# Design review: a nanobody against a Toprim domain-containing protein

The target was a Toprim domain-containing protein from Sulfoacidibacillus.

Target sequence: MHSVIIVEGKHDKERLSPLVNAETVILCTYGIPTHDHLMELKTTIGDAQVYIFTDHDRAGRRIRGILNEEFPDAVHLHTKAEYGGVENTPLVYLTHILERYELLAETNERHM

Starting nanobody, numbered sequentially like the target: QVQLQESGGGLVQAGGSLRLSCAASGTITSSSVMGWYRQAPGKEREFVATILRSGITLYADSVKGRFTISRDNAKNTVYLQMNSLKPEDTAVYYCAVLVVDPDEPDYWGQGTQVTVSS

All structures and binding effects described here were predicted, and none was measured.

## 1. T57N+L98Y

Binder T57 in CDR2 made a backbone hydrogen bond with target R110, and L98 in CDR3 lay against target V92 and Y93. With T57N+L98Y, binding was expected to decrease sharply relative to the starting sequence, which remained the parent. No reliable complex emerged. Tyrosine may have been too bulky, but neither mutation was isolated.

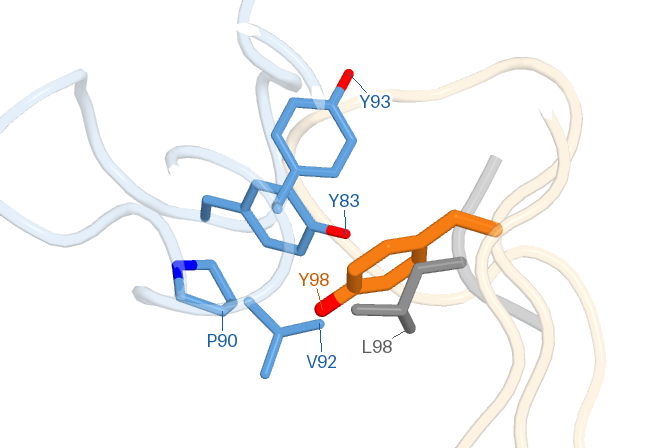
L98Y is overlaid on the parent's pose near target Y83, V92 and Y93, with the old side chain gray, the new one orange and target residues blue. The close-ups each come from a single predicted structure, whose polar contacts are dashed; some don't hold up in repeat predictions, and the text doesn't count them.

## 2. T57I+V100I

Binder T57 bonded to the backbone of target R110, while V100 in CDR3 touched target H96 and I97 and made a backbone bond to Y93. The predicted effect of T57I+V100I on binding was favorable, and the variant became the parent sequence. I57 only grazed R110, while I100 exchanged its bond to Y93 for packing. The larger hydrophobic side chain at 100 plausibly fitted the target helix better, though credit belonged to the pair.

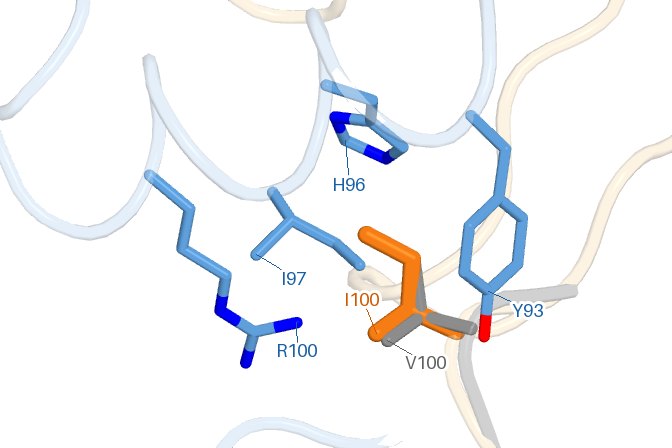
V100I is shown with target Y93, H96, I97 and R100.

## 3. L58T+P102N

Binder L58 in CDR2 rested against target T95, R110 and M112, and P102 in CDR3 against target H56 and H78. For L58T+P102N, modelled binding strength shrank greatly. The binder could not be placed with confidence, perhaps because both nonpolar contact residues had become polar.

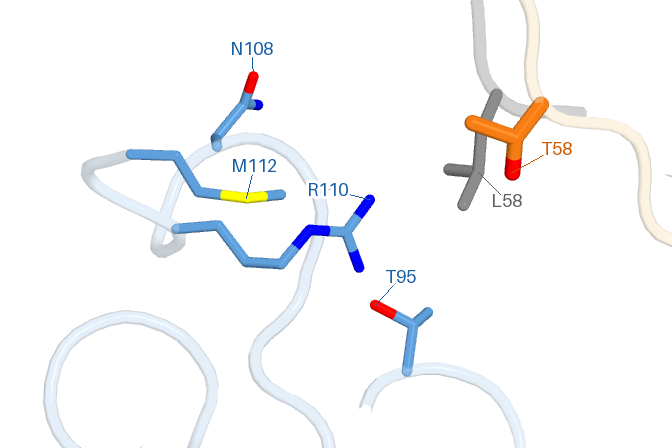
L58T is shown with target T95, N108, R110 and M112.

## 4. R53H+D106N

Binder R53 in CDR2 touched target H96. D106 in CDR3 formed a salt bridge with target K80 and a hydrogen bond with Y83, but sat near the like-charged E82. With R53H+D106N in place, predicted binding rose, and both mutations were carried forward.

H53 made a backbone bond to target E99, and N106 still touched K80 and bonded to Y83. Relief of the repulsion from E82 may have outweighed the lost salt bridge, although H53 could also have contributed.

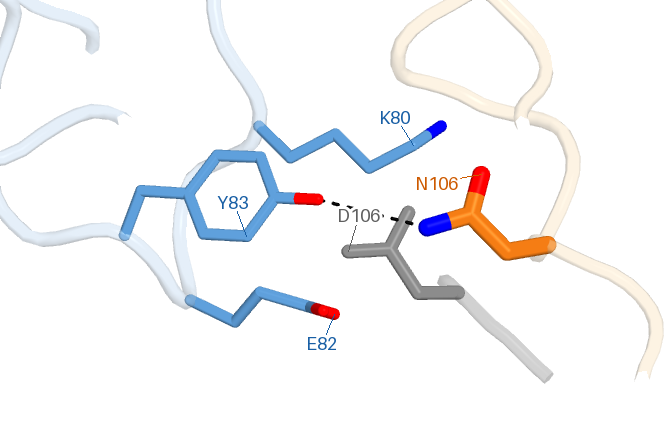
D106N is shown with target K80, E82 and Y83.

## 5. T50N

Binder T50 in CDR2 only brushed target V92. Against the parent sequence, T50N was predicted to lose heavily on binding. N50 pressed against V92, while binder S54 lost its backbone bond to target E99. A polar amide probably suited this hydrophobic spot poorly.

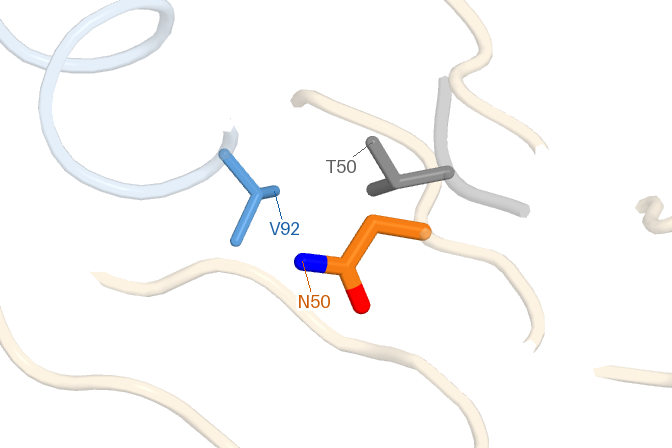
T50N is shown beside target V92.

## 6. S54E+I100V

Binder S54 in CDR2 hydrogen-bonded to target E99, and I100 lay across target H96, I97 and R100, its backbone bonded to Y93. The S54E+I100V variant looked like a large step backward in predicted binding. No dependable pose was found. Glutamate beside E99 likely caused repulsion, and valine offered less packing surface.

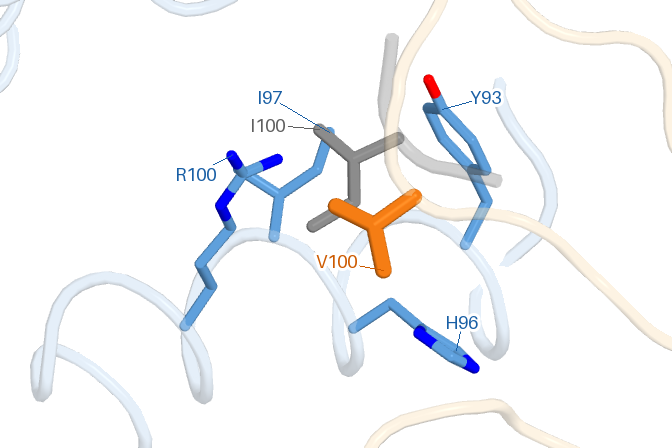
I100V is shown with target Y93, H96, I97 and R100.

## 7. S32Q

Binder S32 in CDR1 made marginal contact with target H96. With S32Q, binding was expected to stay about level with the parent sequence, which was retained. Q32 was equally peripheral, suggesting that its longer side chain found no partner.

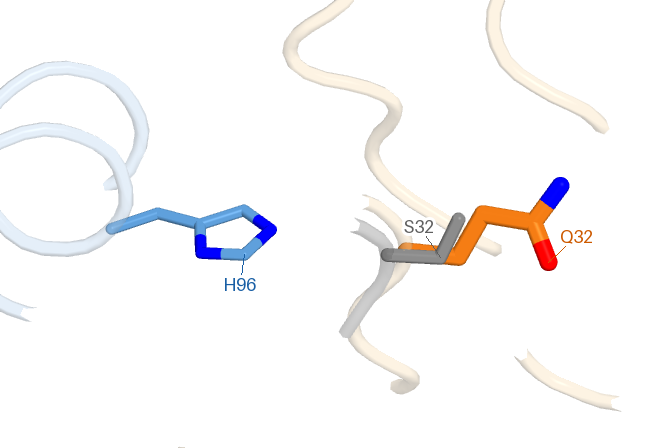
S32Q is shown beside target H96.

## 8. D101E+P102L

In CDR3, binder D101 made a backbone bond to target K80, and P102 touched target H78. The computed effect of D101E+P102L on binding was about neutral, and neither mutation was kept. E101 scarcely reached K80, while L102 still met H78, so another nonpolar residue could apparently stand in for proline.

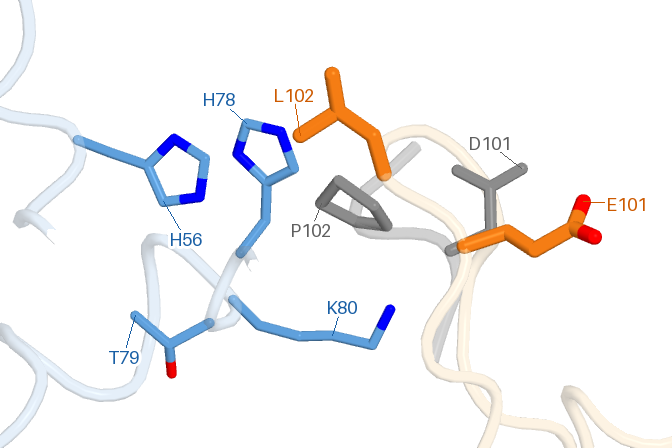
D101E+P102L is shown with target H56, H78, T79 and K80.

## 9. I57E

In this parent sequence, binder I57 made backbone-to-backbone bonds with target N108 and R110. For I57E, predicted binding strength largely persisted, and isoleucine was retained. E57 had no stable target contact, and its neighbours lost some packing. This edge of the interface may therefore have contributed little.

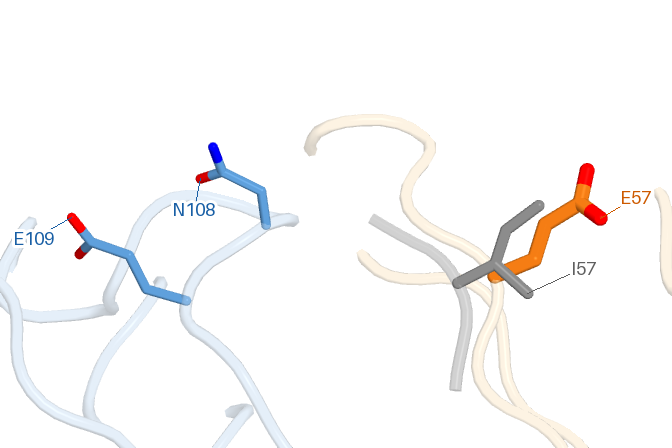
I57E is shown with target N108 and E109.

## 10. L98V

Binder L98 leaned on target Y93. With L98V in place, modelled binding fell. V98 touched both target V92 and Y93, and other contacts appeared, but binder V99 lost its backbone bond to Y93 and N106 its packing against target K80. The shorter, beta-branched side chain may have shifted CDR3.

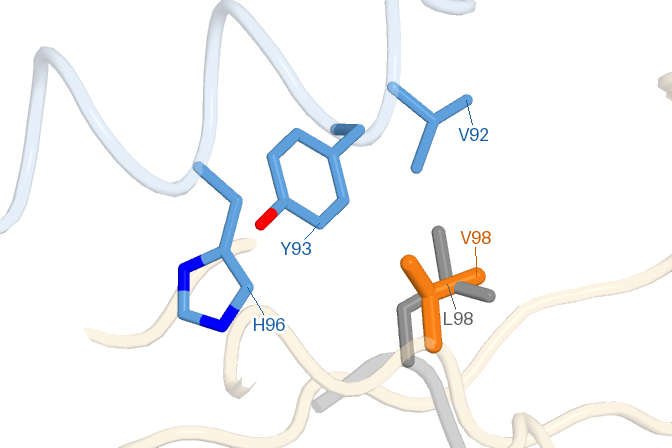
L98V is shown with target V92, Y93 and H96.

## 11. V33L

Binder V33 in CDR1 sat against target H96. Against the parent sequence, V33L was predicted to win on binding by a wide margin, and it became the new parent.

L33 kept the contact and added a backbone bond to H96. Elsewhere, binder F47, L52 and L98 gained packing with target M112, T95 and V92 respectively, although L58 and Y59 gave up some. Leucine's longer reach probably seated the target helix better among the binder's loops.

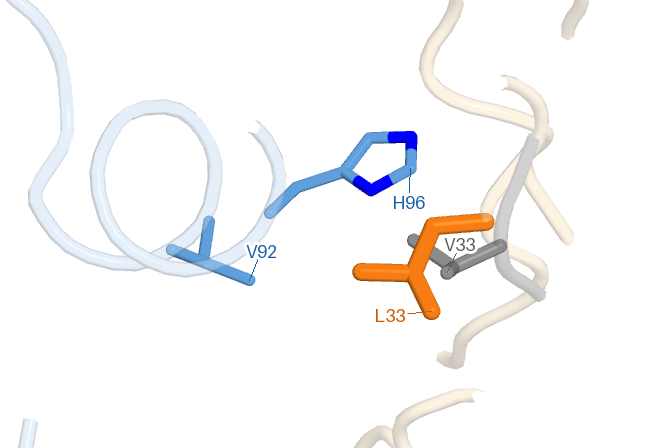
V33L is shown with target V92 and H96.

## 12. L58Y

Binder L58 nestled among target T95, R110 and M112. The L58Y variant looked like a step backward in computed binding. Y58 touched target E109 in place of R110, and binder L52 lost contact with T95. The rigid ring may have fitted less well than leucine.

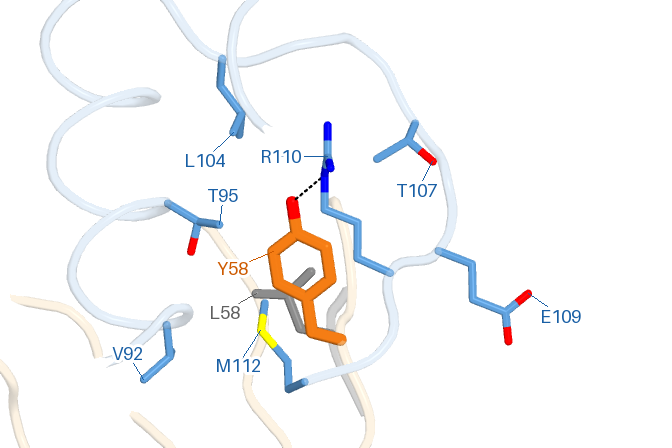
L58Y is shown with target residues including T95, E109, R110 and M112.

## 13. S32D+V99K

Binder S32 skimmed target H96, and V99 in CDR3 made backbone bonds to target K80 and Y93. With S32D+V99K, binding was expected to decrease steeply. Both positions kept their contacts, but binder S30 lost its bond to target R100, and L98 lost target V92 and H96. Lysine near K80 may have been repelled, though the aspartate could have shared the blame.

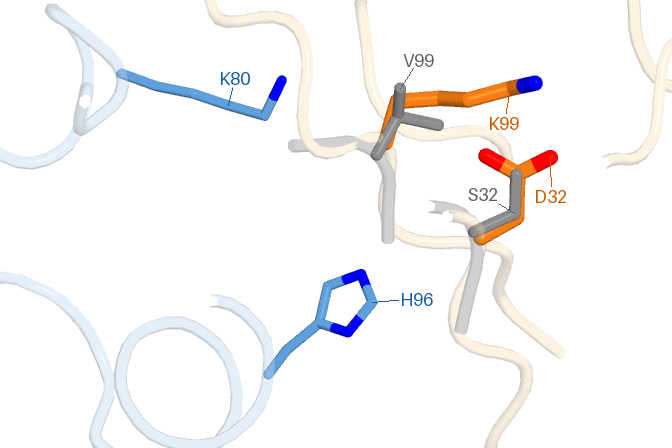
S32D+V99K is shown with target K80 and H96.

## 14. L58Q+I100N

Binder L58 contacted target T95, R110 and M112, while I100 covered target H96, I97 and R100 and bonded to Y93. The predicted effect of L58Q+I100N on binding was strongly unfavorable. No convincing complex formed, plausibly because polar amides were costly to bury where hydrophobic side chains had sat.

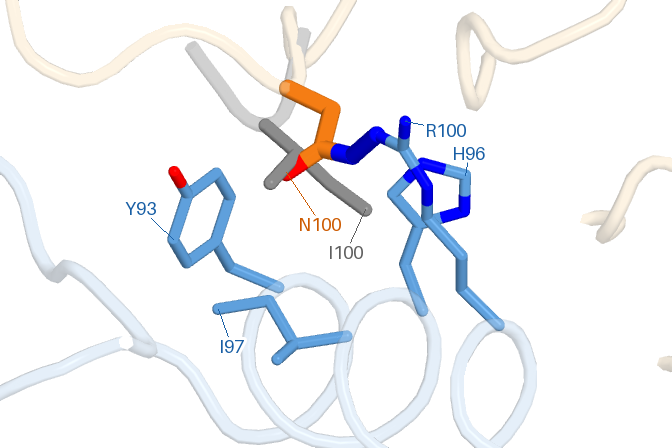
I100N is shown with target Y93, H96, I97 and R100.

## 15. L98E+I100P

Binder L98 touched target V92 and Y93, with a backbone bond to H96, and I100 lay further along that helix, with a backbone bond to Y93. For L98E+I100P, computed binding strength shrank severely. E98 hydrogen-bonded to H96 but left V92, and P100 lost target I97 and the Y93 bond. Proline's lack of a backbone NH and a charge in a hydrophobic site were both plausible causes.

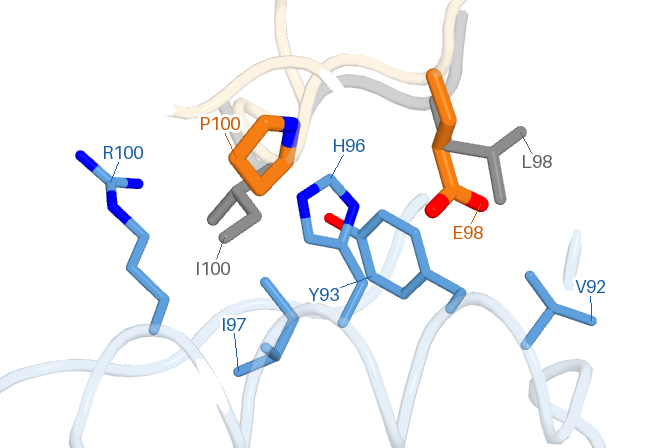
L98E+I100P is shown with target V92, Y93, H96, I97 and R100.

## 16. L98R

Binder L98 engaged target V92, Y93 and H96. With L98R in place, predicted binding fell sharply. R98 gave up those contacts for a hydrogen bond to target Y83, and binder S31 lost its bonds to target H96 and R100. The long, charged side chain apparently could not replace leucine's hydrophobic fit.

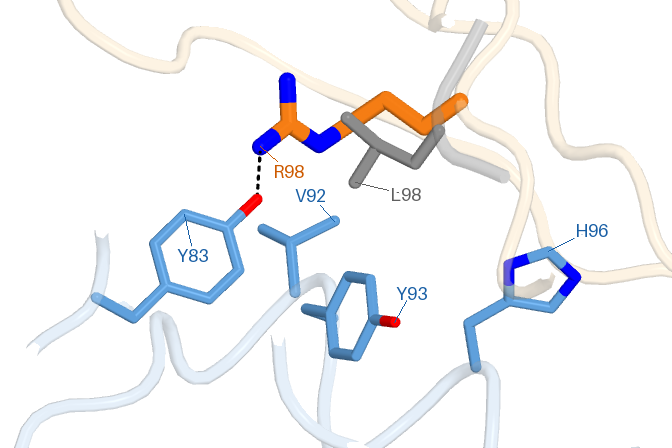
L98R is shown with target Y83, V92, Y93 and H96.

## 17. I100V+N106D

Binder I100 touched target H96, I97 and R100 and bonded to Y93, while N106 met target K80 and Y83. Against the parent sequence, the double reversion I100V+N106D was expected to lose badly on binding. V100 kept the packing but lost the backbone bond. D106 regained the K80 salt bridge, which seemingly could not offset the smaller valine and the renewed repulsion from target E82.

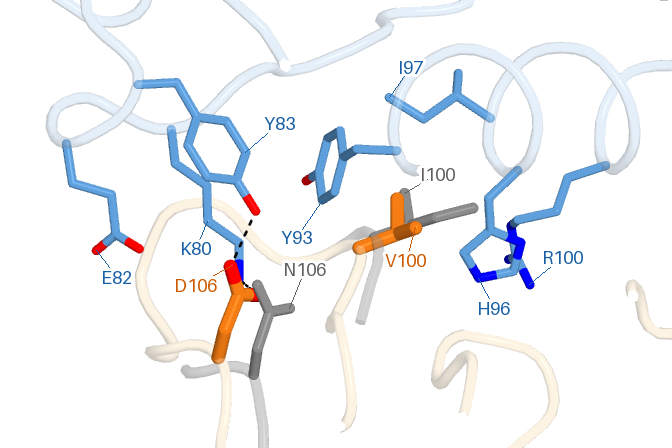
I100V+N106D is shown with target K80, E82, Y83, Y93, H96, I97 and R100.

## 18. H53R+N106D

Binder H53 made a backbone bond to target E99, and N106 touched target K80 and bonded to Y83. The H53R+N106D variant looked like a major step backward in predicted binding. R53 hardly reached E99, D106 again paired with K80 close to target E82, and binder S31, L98 and I100 lost bonds to the helix. This was consistent with a penalty for negative charge at 106, although that position was never mutated alone.

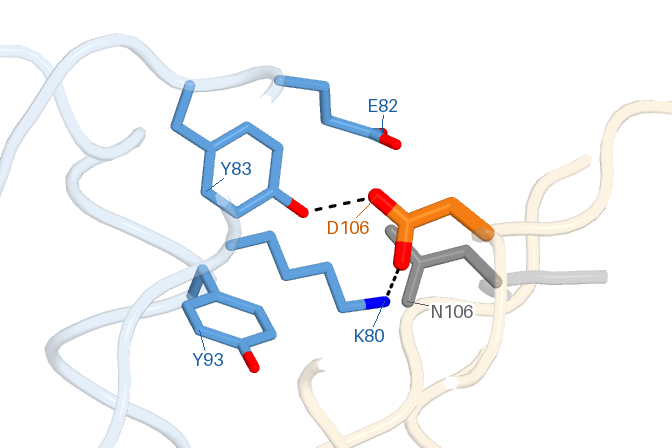
N106D is shown with target K80, E82, Y83 and Y93.

## The best design and what the predictions favored

The best design carried V33L+R53H+T57I+V100I+D106N. It had a confidently modelled interface and was predicted to bind far better than the starting nanobody.

Final sequence: QVQLQESGGGLVQAGGSLRLSCAASGTITSSSLMGWYRQAPGKEREFVATILHSGIILYADSVKGRFTISRDNAKNTVYLQMNSLKPEDTAVYYCAVLVIDPDEPNYWGQGTQVTVSS

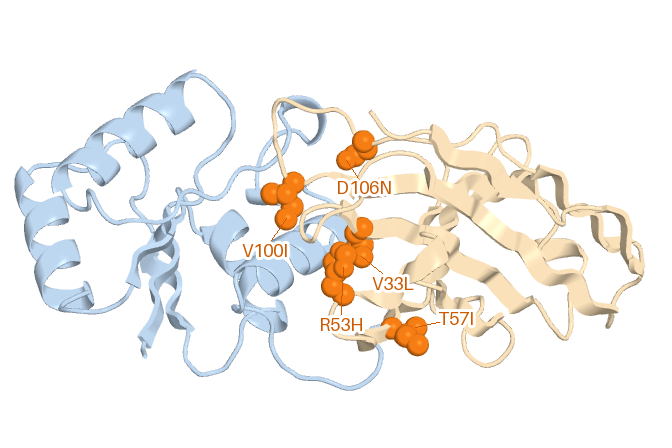
The final complex is shown with the target pale blue, the binder pale orange and the mutated side chains as orange spheres.

The predictions favored aliphatic side chains against the target helix from V92 to R100: leucine at binder positions 33, 58 and 98, and isoleucine at 100. Single mutations supported the leucines, whereas the case for isoleucine rested on paired changes.

Around that core, they favored binder S30 and S31 hydrogen-bonding to target R100, H53 and S54 bonding to target E99, and a neutral N106 beside target K80, E82 and Y83. The CDR3 backbone also held target K80 and Y93. Binder positions 32, 57, 101 and 102 tolerated some substitutions.

They disfavored valine or arginine at binder position 98, tyrosine at 58 and asparagine at 50. Less directly, paired mutations argued against polar residues at 58 and 100, proline at 100, tyrosine or glutamate at 98, and like charges near target K80, E82 or E99.